# Shaping a nanobody against a macroglobulin domain-containing protein

The target was a macroglobulin domain-containing protein from Ktedonobacterales.

Target sequence: MPEVPKYRCGAWTSTSAPGAYGSITIYAKLTKDVTGVSGAMAQAVIHFKDSDVTLDARPVSDAGGYVNFALPLQGRQPRLSAATIDINFSVQGQTVHCSQAFFTPQ

Starting nanobody, numbered sequentially along the chain: QVQLQESGGGLVQAGGSLRLSCAASGTIVSGYQMGWYRQAPGKERELVAGIDSEGNTAYADSVKGRFTISRDNAKNTVYLQMNSLKPEDTAVYYCAVLLFSEGRPPEGFFYWGQGTQVTVSS

Folding the sequences together gives this model.
Amino acid sequence: MPEVPKYRCGAWTSTSAPGAYGSITIYAKLTKDVTGVSGAMAQAVIHFKDSDVTLDARPVSDAGGYVNFALPLQGRQPRLSAATIDINFSVQGQTVHCSQAFFTPQ
Amino acid sequence: QVQLQESGGGLVQAGGSLRLSCAASGTIVSGYQMGWYRQAPGKERELVAGIDSEGNTAYADSVKGRFTISRDNAKNTVYLQMNSLKPEDTAVYYCAVLLFSEGRPPEGFFYWGQGTQVTVSS
């Protein structure tokens, strides 16, 4: 199969059903083909019901291509209303957008 | 290993409806989410609707009130009912499954289907 190597990225959370005043960990993994990409800086944006929040942290992917972000919820998202999360990586002068994650506070 | 088979795509006139199905087969582990993503020409792949193992759902703002995601756990199948379709909904729709335990997948993040084309004509 003559395929050009390409970046892939997925995002997910420690739980999709956190307590409304709890915390979640947001994870993402960047790969080139099937191999994790280390050294790529990530940014996360949380789309709460009434606001978007860009997290201050800029973690750098580890040897397996993973990053994580801590997100305390503090009641910012209503119970039973889903929020979405956008993550992107900066690698070799380009931006790679991950598949969105979501969570729904309980 | 999980295999995903999408069905239900096609050509429909604006205002019409389609129902997409995605059946998952193979090895299933605890703690999974299923969802539909779409990619229109020239755009990034975006979440359309997601559903977790407890039935909590999420929708993109552009589809709220028109699309409904549901799942049949006995069949490991997720459905997307798409009503009031608009030309802007034209895209390849992908089914995805995220398998994880305690917040981190063993070595992967998503399993993806091959995609099904949805085309909405005016």

Every structure and binding outcome here was computed, and none was measured in an experiment.

## CDR2 and the base of CDR3

We began with G50K in the nanobody's CDR2, which was predicted to be strongly deleterious. Gly50 had only grazed target Phe102, and with lysine there, no reliable pose emerged. Perhaps a long, charged side chain had no room beside that ring.

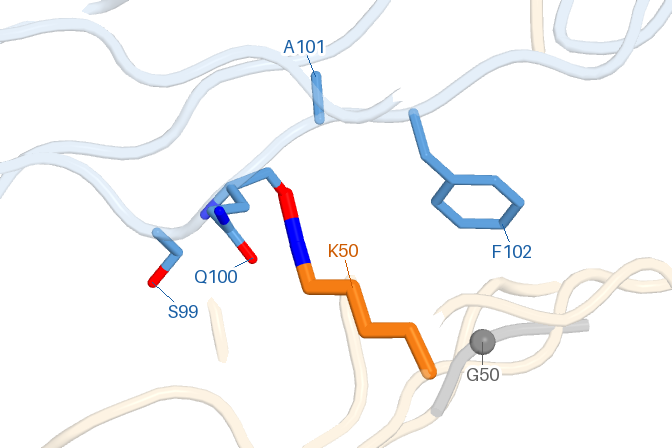
G50K near target Gln100 and Phe102, with the old side chain gray, the new one orange and target residues blue. In every panel, a dashed line is a polar contact in that particular model; some don't hold up in repeat predictions, and the text doesn't count them.

The second step, F110W in CDR3, gave a far better predicted binder. Phe110 had rested on target Gly10. Tryptophan kept that contact, reached target Ser99 and Gln100, and hydrogen-bonded to the backbone of target Ala11. Binder Pro106 also gained a backbone hydrogen bond to target Trp12. Glycine leaves a strand's surface open, and the broad indole, with its NH donor, plausibly suited that space. This became the working design.

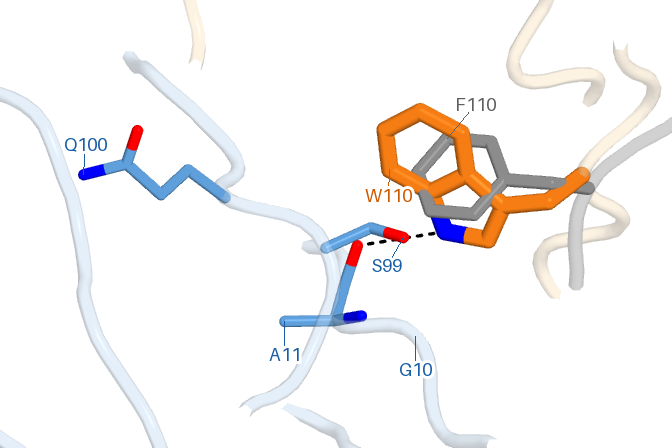
F110W with target Gly10, Ala11, Ser99 and Gln100.

Next came Q33Y in CDR1 with W110T, a pair predicted to be highly deleterious. Binder Gln33 had leaned on target Phe102 and hydrogen-bonded to its backbone, but the variant could not be placed with confidence. Threonine could hardly cover what the indole had, although the bulky tyrosine may have contributed.

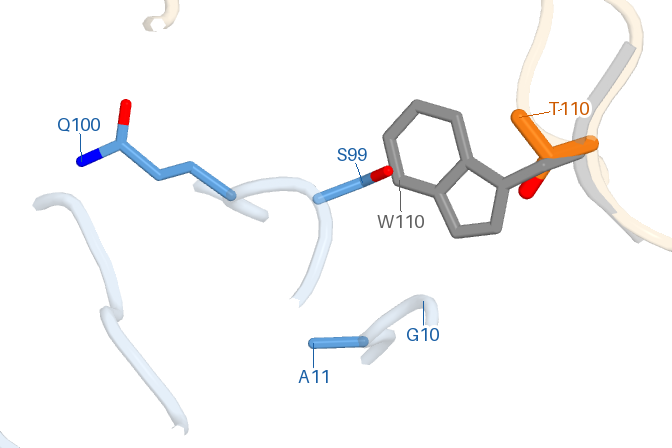
W110T laid onto the earlier pose, with target Gly10, Ala11, Ser99 and Gln100.

What about D52E in CDR2 with W110Y? That was a much poorer predicted binder. Glu52 kept the aspartate's hydrogen bond to target Ser16 but left target Phe102. Tyr110 still covered target Gly10 and Ser99, and hydrogen-bonded to the backbone of target Ala11 and Gln100. However, its packing on target Gln100 was gone, as were binder Pro106's bond to target Trp12 and Pro105's contact with target Tyr27. Neither substitution could be blamed alone.

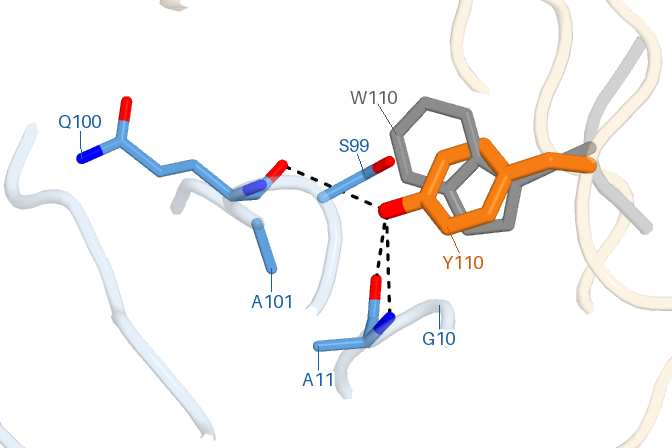
W110Y with target Gly10, Ala11, Ser99 and Gln100.

A58N in CDR2, together with G108I in CDR3, was predicted to be severely deleterious. Ala58 had sat against target Phe102, while Gly108 had brushed target Trp12. Now there was no dependable pose. A polar amide may have suited the phenyl ring badly, or isoleucine may have strained the loop.

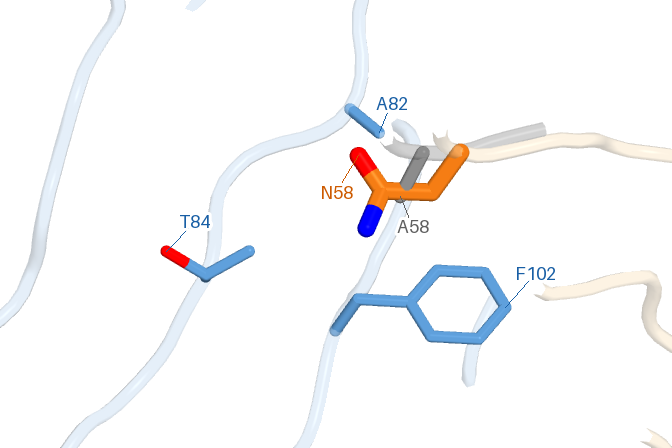
A58N near target Ala82, Thr84 and Phe102.

Combining G50N with P105A in CDR3 made a far poorer predicted binder, again without a trustworthy pose. Asparagine added bulk where Gly50 had approached target Phe102, and alanine removed the proline ring that had lain on target Tyr27. Crowding or a looser loop could have been responsible.

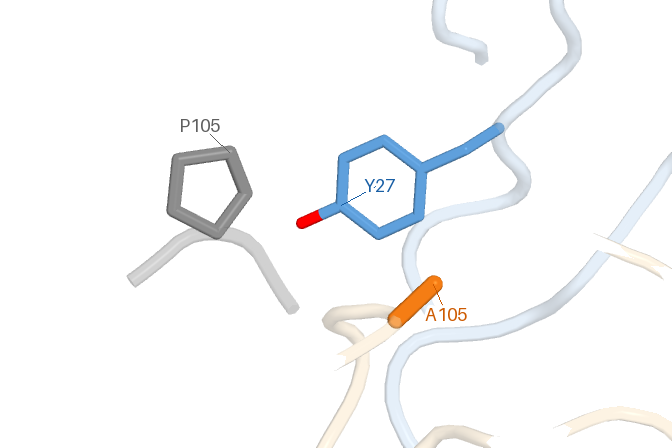
P105A laid onto the earlier pose, beside target Tyr27.

## CDR3 and the surface around target Trp12

The CDR3 pair F100R and G108N was predicted to be strongly deleterious. Binder Phe100 had packed against target Trp12, whereas neither new residue held a steady contact. The pose shifted, and binder Arg104 found a salt bridge to target Asp62, but binder Pro105 and Pro106 lost their respective links to target Tyr27 and Trp12. The salt bridge was apparently insufficient compensation.

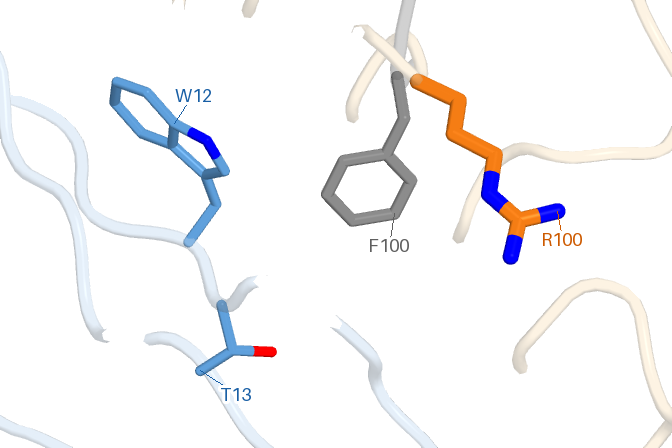
F100R near target Trp12 and Thr13.

N56R in CDR2 with L98P in CDR3 yielded a much poorer predicted binder. Asn56 had rested on target Thr104 and Leu98 on target Trp12, but the variant had no convincing pose. Proline, lacking a backbone NH, may have distorted the base of CDR3, or arginine may have been too long.

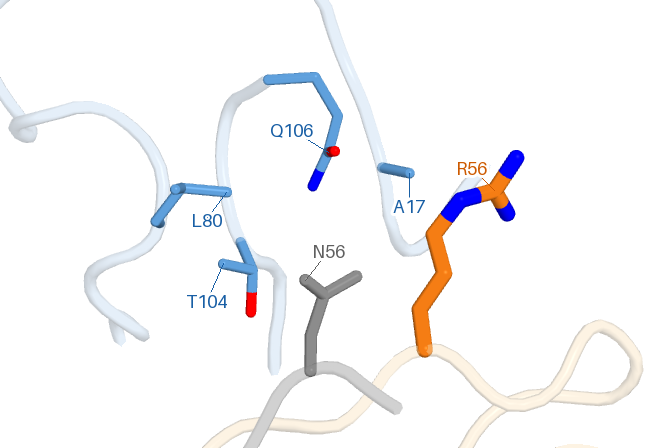
N56R near target Ala17, Leu80, Thr104 and Gln106.

F100I with G108D gave a poorer predicted binder. Ile100 merely skimmed target Thr13, and Asp108 made no lasting contact. The Arg104 salt bridge appeared again, and binder Gly103 made backbone hydrogen bonds to target Trp12 and Tyr27, while binder Pro105 and Pro106 lost their hold there. The loop seemed to depend on its aromatic ring, its flexible glycine, or both.

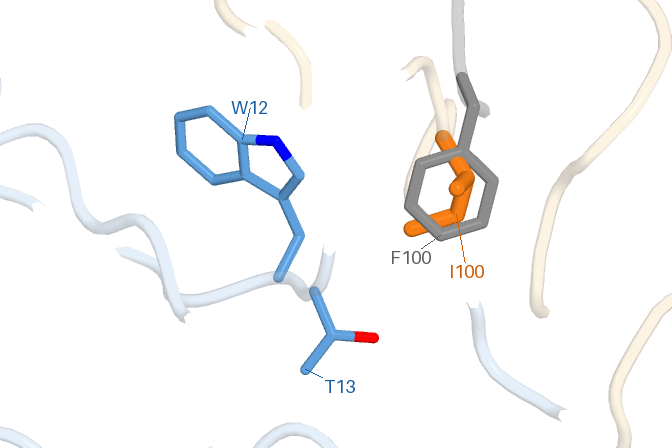
F100I near target Trp12 and Thr13.

On its own, F109E in CDR3 was predicted to be highly deleterious. The contacts did not explain this: neither residue touched the target steadily, and binder Glu44 even gained a hydrogen bond to target His97. Phenylalanine may have supported the loop from within.

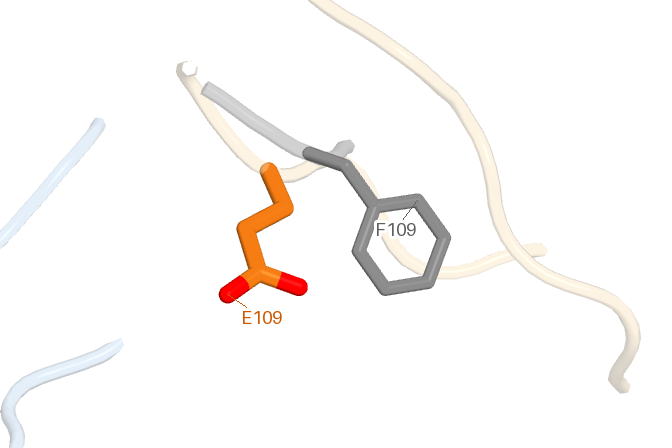
F109E, with no target residue close enough to be drawn.

## Around target Phe102 and Tyr27

A58V with P106E in CDR3 was predicted to be beneficial and became the working design. Valine kept alanine's contact with target Phe102 and added target Ala82, a plausible fit for a small hydrophobic branch. Glu106 stayed on target Tyr27, while the backbone hydrogen bond to target Trp12 passed from binder position 106 to Pro105, which also reached target Ser14. Some contacts lapsed, including binder Phe100's with target Trp12, and the credit could not be divided.

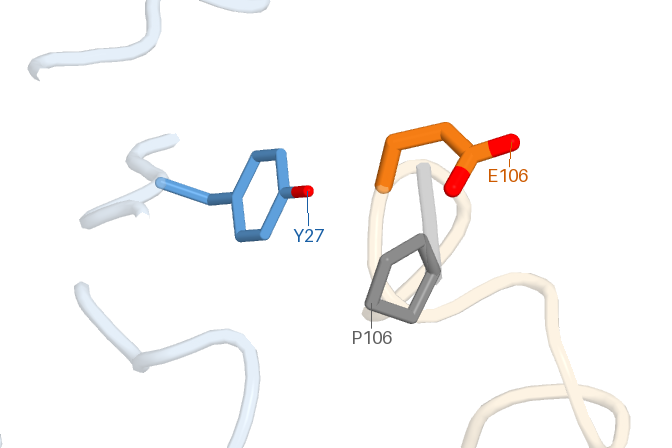
P106E beside target Tyr27, with the old binder laid onto the new pose.

The CDR2 substitution T57F produced a poorer predicted binder. Threonine had grazed target Ala82, and the larger ring only brushed that residue and target Thr104. Binder Phe100 regained target Trp12 while Pro105 left target Tyr27. The contacts offered little explanation, though the ring may have been left largely exposed.

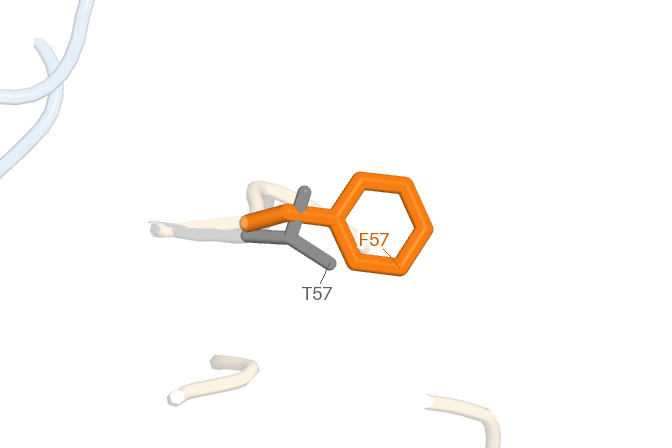
T57F, with no target residue near enough to be shown.

Pairing N56Q with E106Y was predicted to be strongly deleterious. Glutamine rested on target Thr104 as asparagine had, but Tyr106 did not keep glutamate's contact with target Tyr27, and binder Pro105 lost it too. That detachment may have mattered, although the longer amide could not be excluded.

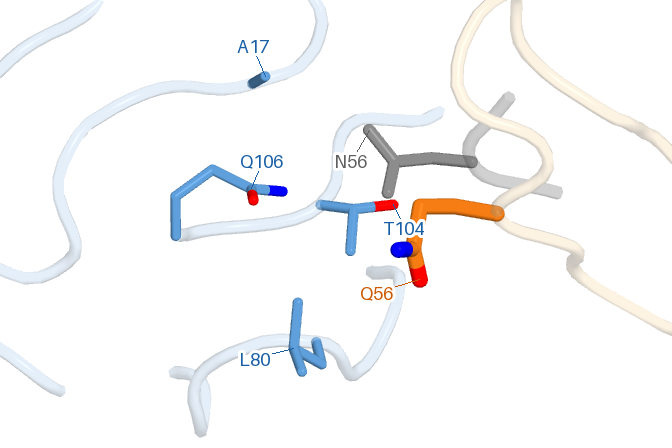
N56Q near target Ala17, Leu80, Thr104 and Gln106.

G50P with P105L was a far poorer predicted binder. Pro50 pressed against target Phe102, which glycine had only approached. Leu105 retained target Trp12 and Ser14 but not Tyr27. In the binder's framework, Tyr37 lost its hydrogen bond to the backbone of target Gln100, and Trp112 left target Ser99. Filling position 50 may have pushed the framework away.

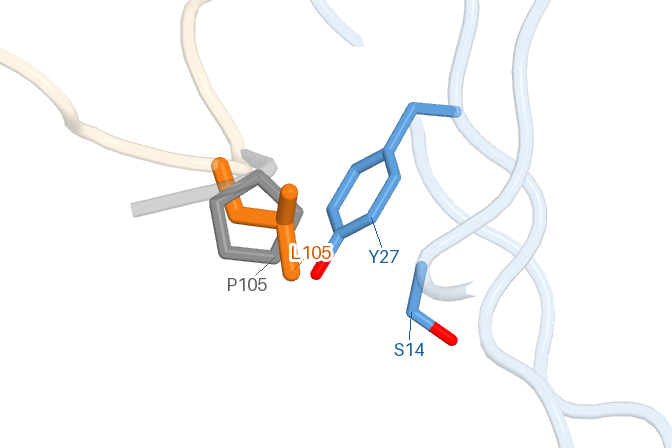
P105L with target Ser14 and Tyr27.

Then came Q33T with E54G in CDR2, a combination predicted to be beneficial, which we carried forward. The shorter threonine kept glutamine's packing on target Phe102, and glycine gave up only a glancing contact with target Ala17. Binder Phe100 returned to target Trp12, though Pro105 left target Ser14 and Tyr27. A compact side chain or a more relaxed CDR2 turn might have helped, but neither was tested alone.

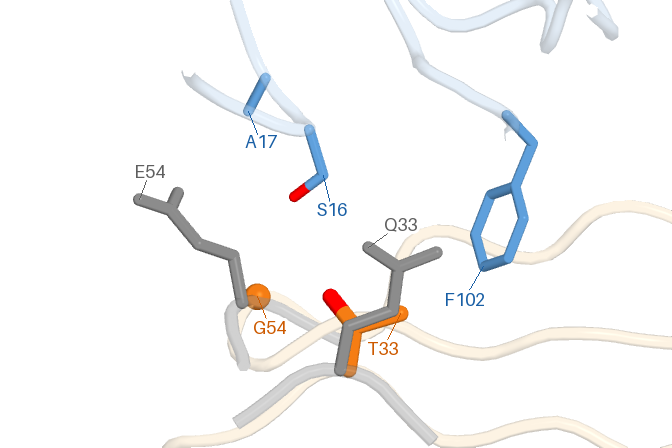
Q33T and E54G with target Ser16, Ala17 and Phe102.

T33V with E106R gave a poorer predicted binder. Both kept their partners, target Phe102 and Tyr27 respectively, so packing did not account for the result. The lost hydroxyl or the reversed charge might have.

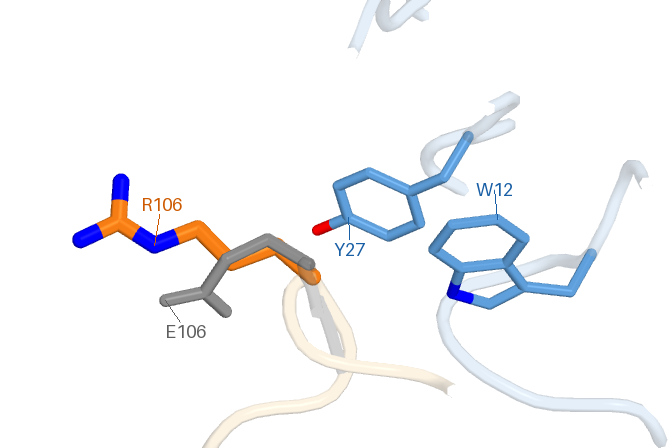
E106R near target Trp12 and Tyr27.

D52N with E107I in CDR3 was predicted to be severely deleterious. Asp52 had packed against and hydrogen-bonded to target Ser16, while Glu107 had skimmed target Trp12 and Tyr66. No reliable pose remained. Both substitutions removed a negative charge, and either could have mattered.

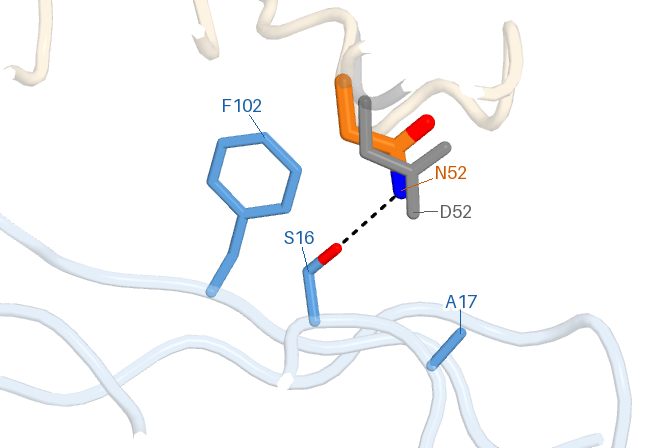
D52N near target Ser16, Ala17 and Phe102.

The CDR3 pair R104S and E106A was predicted to be neutral, leaving the working design unchanged. Neither arginine nor serine held the target steadily, and alanine still touched target Tyr27. Those two charges therefore seemed dispensable, at least when removed together.

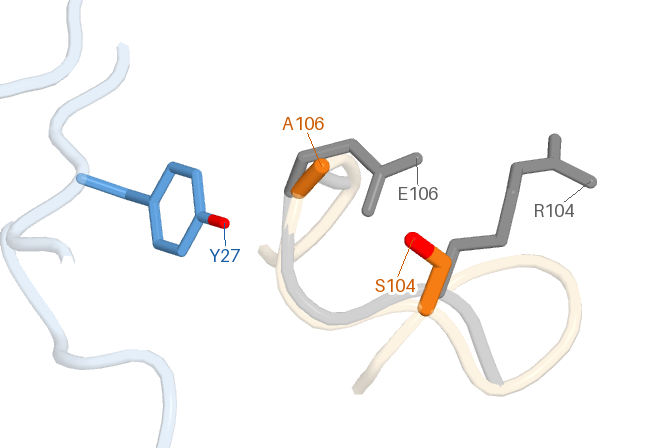
E106A and R104S, with target Tyr27.

## The interface as a whole

The best design carried Q33T, E54G, A58V, P106E and F110W, and was a far better predicted binder than the starting nanobody.

Final sequence: QVQLQESGGGLVQAGGSLRLSCAASGTIVSGYTMGWYRQAPGKERELVAGIDSGGNTVYADSVKGRFTISRDNAKNTVYLQMNSLKPEDTAVYYCAVLLFSEGRPEEGFWYWGQGTQVTVSS

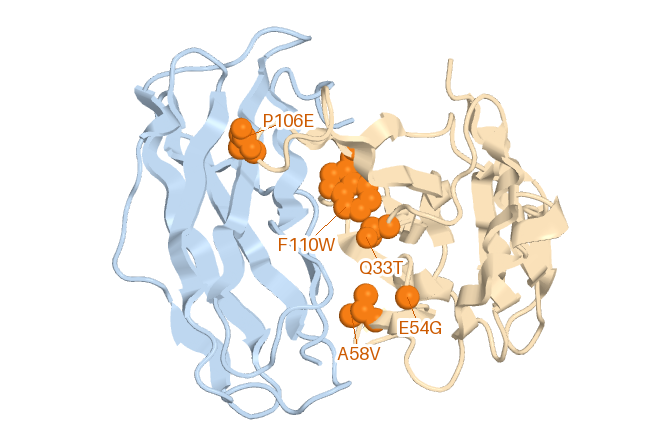
The final complex, with the target pale blue, the binder pale orange and side chains that differ from the start as orange spheres.

What did this target want? The predictions most clearly favored tryptophan at binder position 110, covering target Gly10 and hydrogen-bonding to the backbone of target Ala11. Around target Trp12, they favored hydrophobic binder residues, Leu98 and Phe100, with Pro105 supplying a backbone hydrogen bond. Binder position 106, beside target Tyr27, accepted glutamate or alanine.

Around target Phe102, they favored compact side chains, binder Thr33 and Val58, with glycine at position 50. Binder Asp52 held target Ser16, and Asn56 rested on target Thr104. Framework residues Tyr37, Glu44, Leu47 and Trp112 completed the interface along target His97, Ser99 and Gln100.

The predictions argued against glutamate at binder position 109 and phenylalanine at 57. Every variant that filled position 50, replaced Gly108 or shrank Trp110 also fared worse, although most carried a second substitution that could have shared the blame.